Side-chain recognition of a phage tail assembly protein by a minibinder

The site on this Eubacteriales phage tail assembly protein posed a problem of mixed chemistry. Nonpolar loop residues lay among charged side chains, a tyrosine and backbone groups able to form hydrogen bonds. A binder had to cover the greasy surface while leaving the polar groups a partner or access to water.

Target sequence: MSAIDNKQLKAAQAEAATATDTYTHVFKKPFTYEDKTYEQLTLDFGSLTGRDFMAIDREVREREGRVPIVPVYDTSFLMRMVCRASKEKIDYDTIVAAPFAEFNAIRDKARSFLLRTEM

Starting binder, 70 residues: SLSKKYIDDGFALIESVAEEFKDDDSLEAKAHFKVIKDPYLWLISELEKKGEYDKAKEKKKLFDEYFKGR

The predicted pose of the binder on its target:
């Protein structure tokens, strides 16, 4: 592998590592809810910390009156995690109103991130 | 303490995950087992708090079967 090829490979690997903790979701149609319109969501999961985990856990307990037994399989937990990762600062009531297929795609990315932290 | 229905739903969820990956030893499968293990033990302790000792014993046996070598 030449020196130029090696530099290009390292740049691609760095982008891939960054992209695995970031997900940009482009809505098939601009998503509008209560006069807010989103063409995309930029989800920076890599920016999340243990304080975010504790805050999400507290929200589920307070707002839903329950303990999230397995966060990786808790949709409310996952979508609150999406809200905190969103650069657009989308709130929970808005993200749960997203079209079902796109809601599921976003949830799957959040679950994959959370599961990877256990690998 | 957790309600009986919530405990039962929790067992059903965890058991379905364990069953799905029971013969899978990939890194992904190991991560799934890691995230369900302590919650399963916690649900057993919730059964014991409610005096459901026979059911807790059955779940301890299932725990040993699903989490053998994990």
């Amino acid at each position: 592998m030449s020196a130029i090829d090696n530099k290009q490979l390292k740049a691609a690997q760095a982008e891939a590592a960054t992209a695995t903790d970031t997900y940009t979701h482009v809505f098939k149609k601009p998503f509008t809810y209560e006069d807010k319109t989103y063409e995309q969501l930029t989800l920076d999961f890599g920016s999340l910390t243990g304080r975010d985990f504790m805050a999400i856990d507290r929200e589920v307990r307070e707002r839903e009156g329950r303990v999230p037994i397995v966060p990786v399989y808790d949709t409310s937990f996952l979508m609150r995690m999406v809200c905190r990762a969103s650069k657009e600062k989308i709130d929970y009531d808005t993200i749960v109103a997203a079209p079902f297929a796109e809601f599921n795609a976003i949830r799957d990315k959040a679950r994959s991130f959370l599961l990877r932290t256990e690998m | 303490s957790l309600s009986k229905k919530y405990i039962d739903d929790g067992f059903a969820l965890i058991e379905s995950v364990a069953e799905e990956f029971k013969d899978d030893d990939s890194l992904e499968a190991k991560a799934h087992f890691k995230v369900i293990k302590d919650p399963y033990l916690w649900l057993i302790s919730e059964l014991e708090k409610k005096g459901e000792y026979d059911k807790a014993k059955e779940k301890k046996k299932l725990f040993d079967e699903y989490f053998k070598g994990r």

The structures and the effects on binding described here were all computed, not measured. In the starting complex, the binder's first two helices met the target's loop residues R66, V67, I69, V70, V72 and Y73, along with L115, E118 and M119 near its C-terminus. Each mutant was made from, and compared with, the best design so far, called the parent sequence.

1. Scoring of A31R with P39G placed the mutant far below the parent sequence in predicted binding. In the binder's second helix, A31 had rested against target M119, and P39 against target I69 and V70. The mutant had no reliable pose. Arginine added bulk and charge while glycine removed a nonpolar ring, and either could have been responsible.

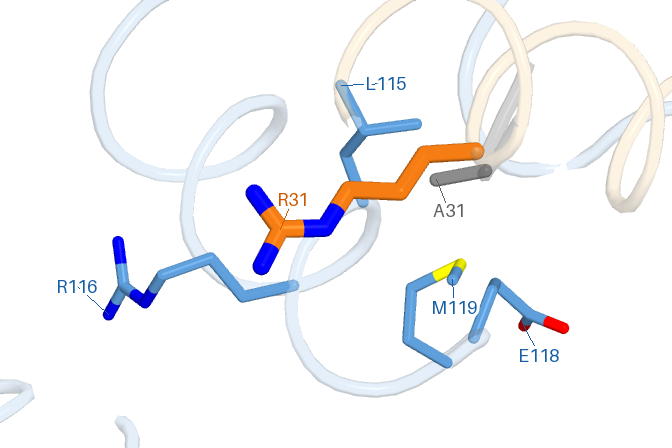
The A31R swap near target L115, R116, E118 and M119, with the old side chain gray, the new one orange and target residues blue. In every panel, a dashed line is a polar contact in that particular model; the discussion ignores those that don't recur across predictions.

2. H32Y rendered the binder much less potent in the prediction. The second-helix histidine had hydrogen-bonded to target Y73 and packed against both Y73 and L115. With tyrosine, no dependable complex emerged, suggesting that the larger ring did not fit there.

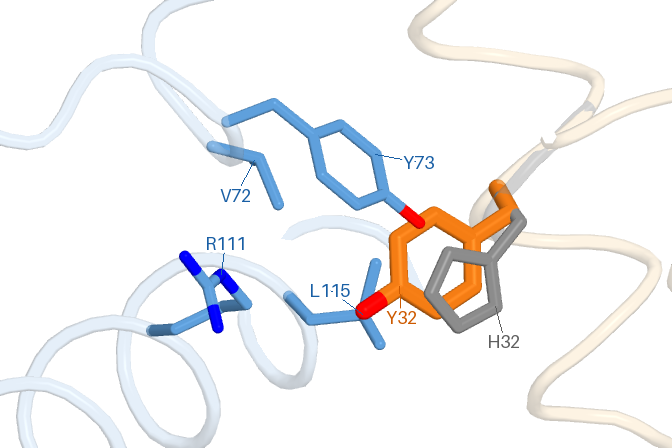
H32Y laid onto the parent's pose, beside target V72, Y73, R111 and L115.

3. Computationally, the binder carrying L43Y bound very unfavorably compared with the parent sequence. L43, farther along the second helix, had only grazed target I69, yet the mutant could not be placed with confidence. So slight a contact did not explain the loss.

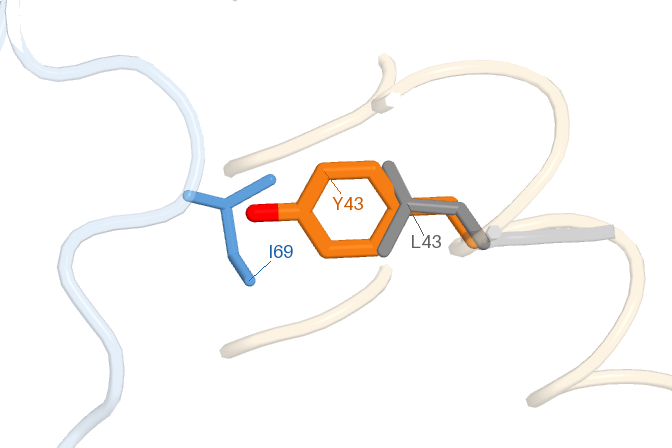
L43Y beside target I69.

4. Scoring put I14L far below the parent sequence in expected affinity. I14, in the first helix, had packed against target V70, and the leucine mutant lacked a trustworthy pose. Since the two residues are isomers, the position of the branch probably mattered.

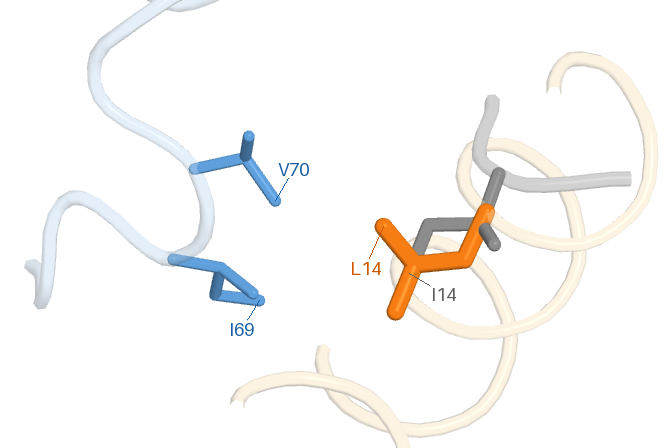
I14L beside target I69 and V70.

5. V35K made the binder much less potent, as modelled. V35, in the middle of the second helix, had lain against target V72 and E118. Lysine might in principle have paired with the glutamate, but no convincing complex formed. A long, charged chain seemed ill suited to a place against valine.

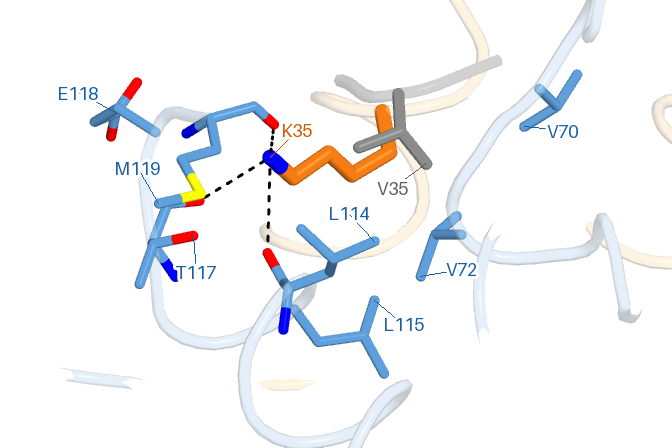
V35K among target residues including V70, V72, L115 and E118.

6. The binder carrying L27Y was computed to bind unfavorably relative to the parent sequence. At this position early in the second helix, leucine and tyrosine alike only brushed target M119. The ring gained no firm contact, and the cause of the decline was unclear.

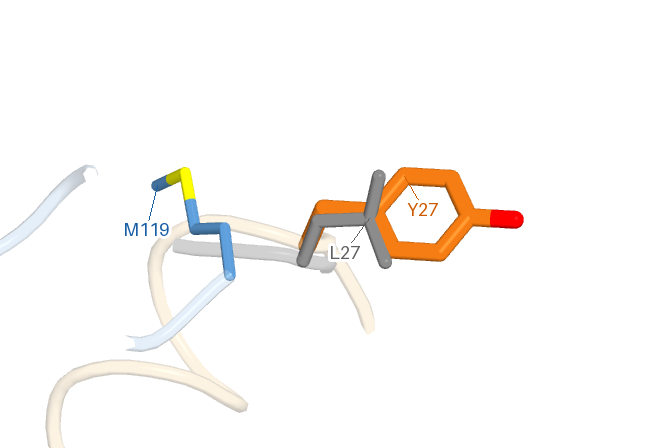
L27Y beside target M119.

7. Scoring of K49Q with Y66F placed the pair above the parent sequence in predicted binding. Neither position, in the binder's second and third helices respectively, touched the target consistently before or after. Elsewhere, binder Y6 gained packing against target V67. The benefit was presumably indirect and could not be assigned to either swap. Both were carried forward.

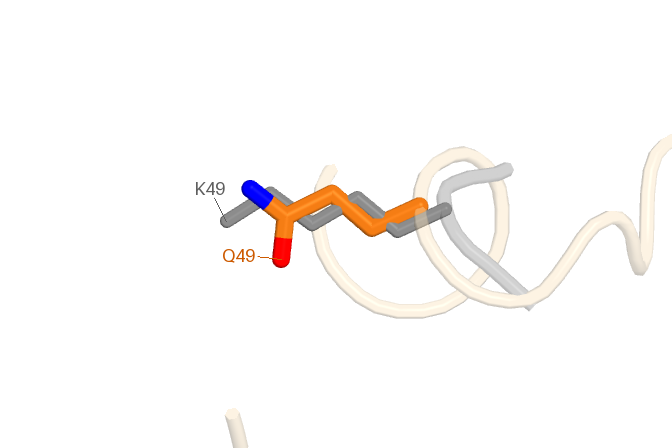
K49Q, with no target residue close enough to be drawn.

8. A31L rendered the binder less potent by prediction. Alanine had contacted target L115 and M119 in the new parent; leucine kept both and added E118, while binder V35 reached target L115. However, binder Y6 lost its hydrogen bond to target R66, binder E28 left target M119, and the salt bridge from binder K34 to target E118 broke. The added bulk may have nudged the helices out of position.

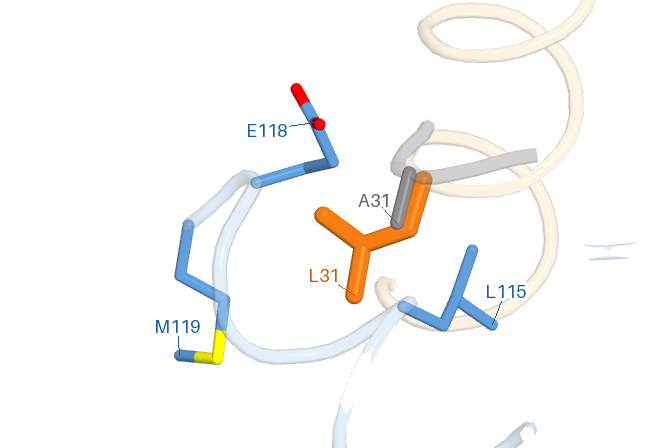
A31L against target L115, E118 and M119.

9. Computationally, the mutant combining E28Y and A31S bound far less favorably than the parent sequence. Binder E28 had packed on target M119, whereas tyrosine merely skimmed target L115. Serine at 31 retained M119 but gave up L115. Binder V35 picked up L115, and the K34 salt bridge disappeared. The effects of the two swaps could not be separated.

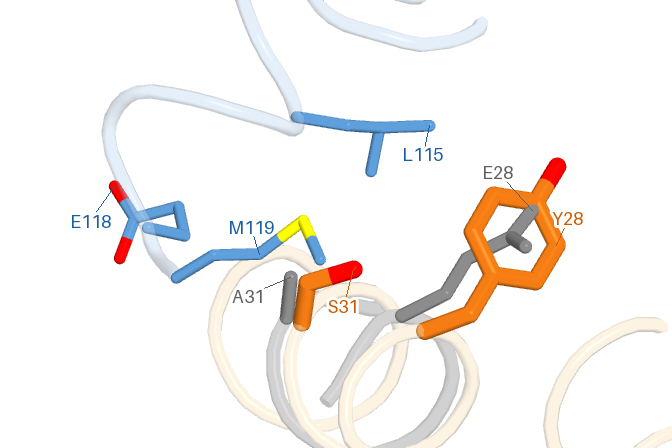
A31S and E28Y near target L115, E118 and M119.

10. Scoring of W42I left it far below the parent sequence in modelled affinity. This second-helix tryptophan had spanned target V67 and I69, but isoleucine reached only I69. Binder Y6 gained a hydrogen bond to the I69 backbone while losing its bond to R66 and its packing on V67, and binder L43 slipped off I69. The broad indole apparently supported a whole cluster of loop contacts.

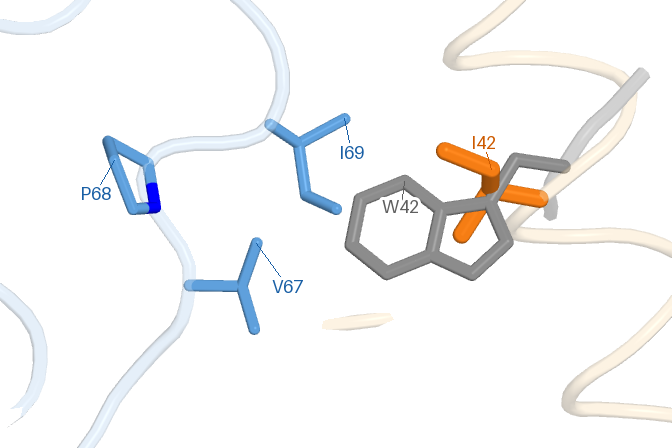
W42I beside target V67, P68 and I69.

11. L13F with H32F was predicted to make the binder much less potent. Binder L13, in the first helix, had packed on target Y73, to which binder H32 was hydrogen-bonded. The mutant had no credible pose. Phenylalanine could not make that bond, and two larger side chains may have crowded Y73, though neither swap was tested alone.

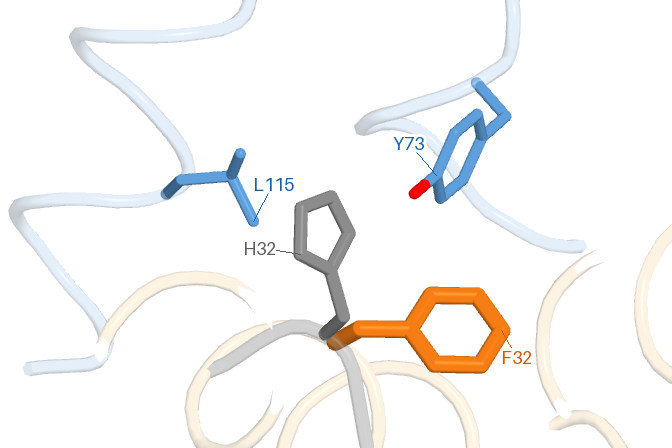
H32F laid onto the parent's pose, beside target Y73 and L115.

12. In the calculation, the binder carrying Y6F bound unfavorably compared with the parent sequence. The first-helix tyrosine had hydrogen-bonded to target R66 and the V67 backbone, and packed on R66, V67 and I69. Phenylalanine kept only the packing on R66 and I69. Removing the hydroxyl cost both hydrogen bonds, pointing to the value of a polar group here.

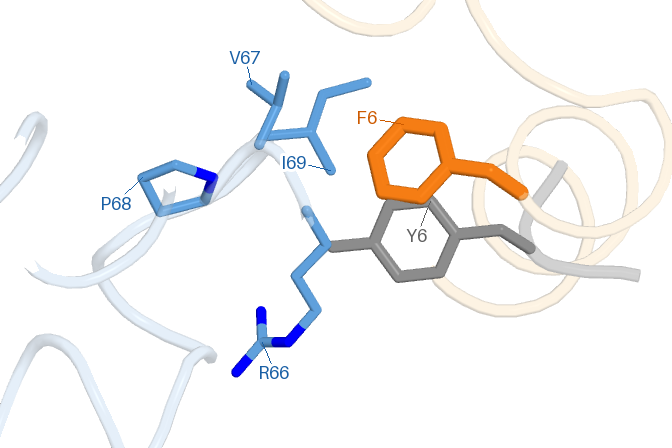
Y6F beside target R66, V67, P68 and I69.

13. Scoring of G10F with F21N put predicted binding far below that of the parent sequence. In the binder's first helix, G10 had made only glancing contact with target I69, and F21 with target Y73. The mutant's pose was uncertain. A ring at 10 may have lacked room, or losing the ring at 21 may have loosened the fold.

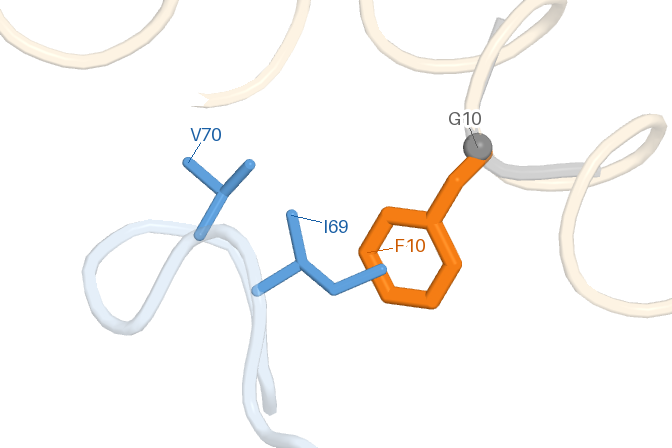
G10F beside target I69 and V70.

14. V35A lowered the binder's expected potency. Alanine still touched target V72 and E118, but binder E28 lost target M119 and binder K34 lost its salt bridge. Taken with V35K, this suggested that the position needed enough nonpolar volume to seat the helix.

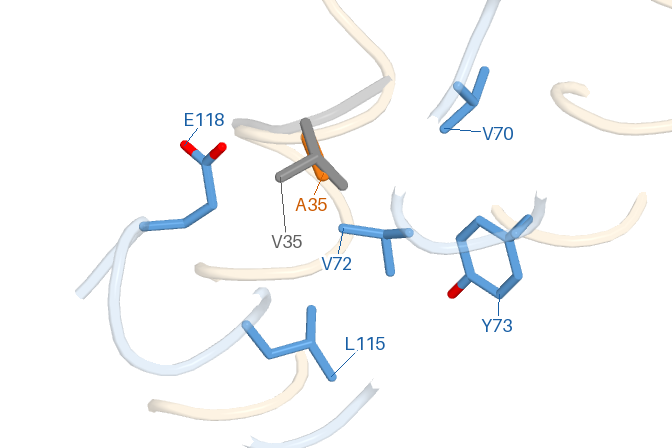
V35A among target V70, V72, Y73, L115 and E118.

15. Computationally, the binder carrying Y6N bound favorably compared with the parent sequence. Asparagine gave up tyrosine's packing and its bond to target R66, but kept the hydrogen bond to the target's V67 backbone. Binder L2 gained target I69 and binder L13 gained target V70, while the K34 salt bridge, E28's contact with M119 and P39's with I69 were lost. Set against Y6F, this implied that the backbone bond mattered more than the ring. The swap was kept.

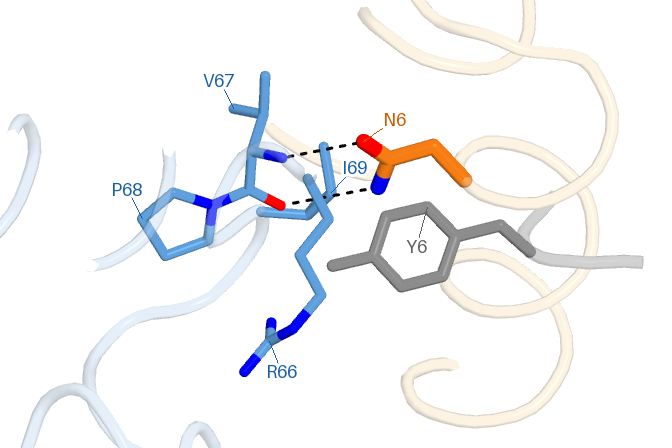
Y6N beside target R66, V67, P68 and I69.

16. Scoring placed H32S far above the parent sequence in predicted binding. Serine preserved histidine's hydrogen bond and packing with target Y73 but no longer touched target L115. Binder N6 gained packing on target R66 and binder L27 on target M119, while binder L13 left target V70. Given the results with tyrosine and phenylalanine, a small polar group probably let the helix settle more comfortably. This swap was also kept.

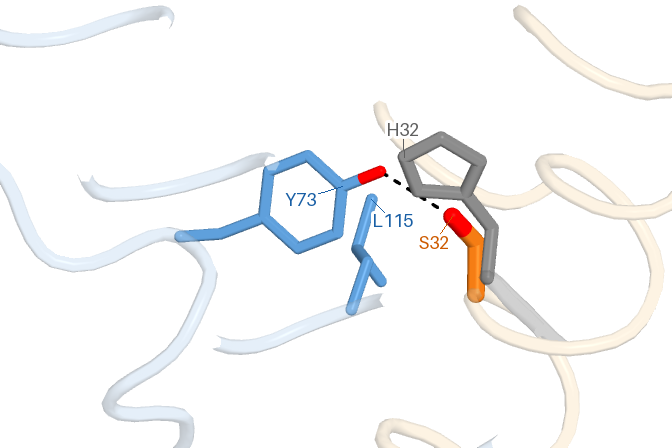
H32S beside target Y73 and L115.

The best design carried Y6N, H32S, K49Q and Y66F. It was predicted to bind far better than the starting binder, with a confidently modelled interface.

Final binder: SLSKKNIDDGFALIESVAEEFKDDDSLEAKASFKVIKDPYLWLISELEQKGEYDKAKEKKKLFDEFFKGR

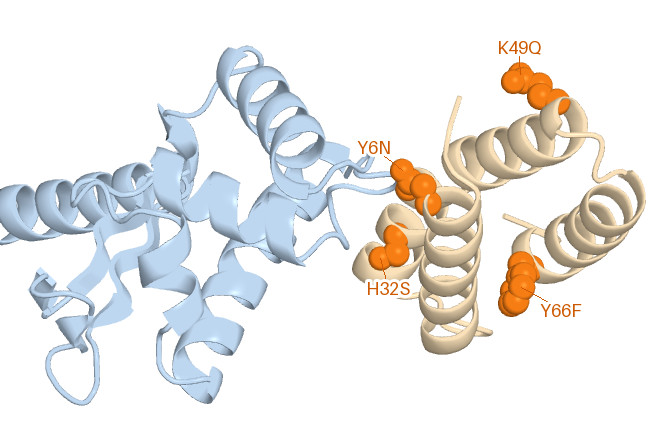
The final complex, with the target pale blue, the binder pale orange and the side chains that differ from the start as orange spheres.

The predictions favored two compact hydrogen-bonding residues on the binder: asparagine at 6 for the target's V67 backbone, and serine at 32 for target Y73. Around them, they favored closely matched nonpolar shapes: a broad tryptophan at 42 over target V67 and I69, isoleucine at 14 against V70, valine at 35 against V72, and a small alanine at 31 against M119. Binder L2, L13, V17, L27, P39 and L43 completed the nonpolar face, and binder K34 hydrogen-bonded to the target's E118 backbone, its salt bridge having proved dispensable. The predictions disfavored tyrosine at 27, 32 or 43, added bulk at 31, lysine or alanine at 35, a smaller side chain at 42, and a residue at 6 unable to hydrogen-bond.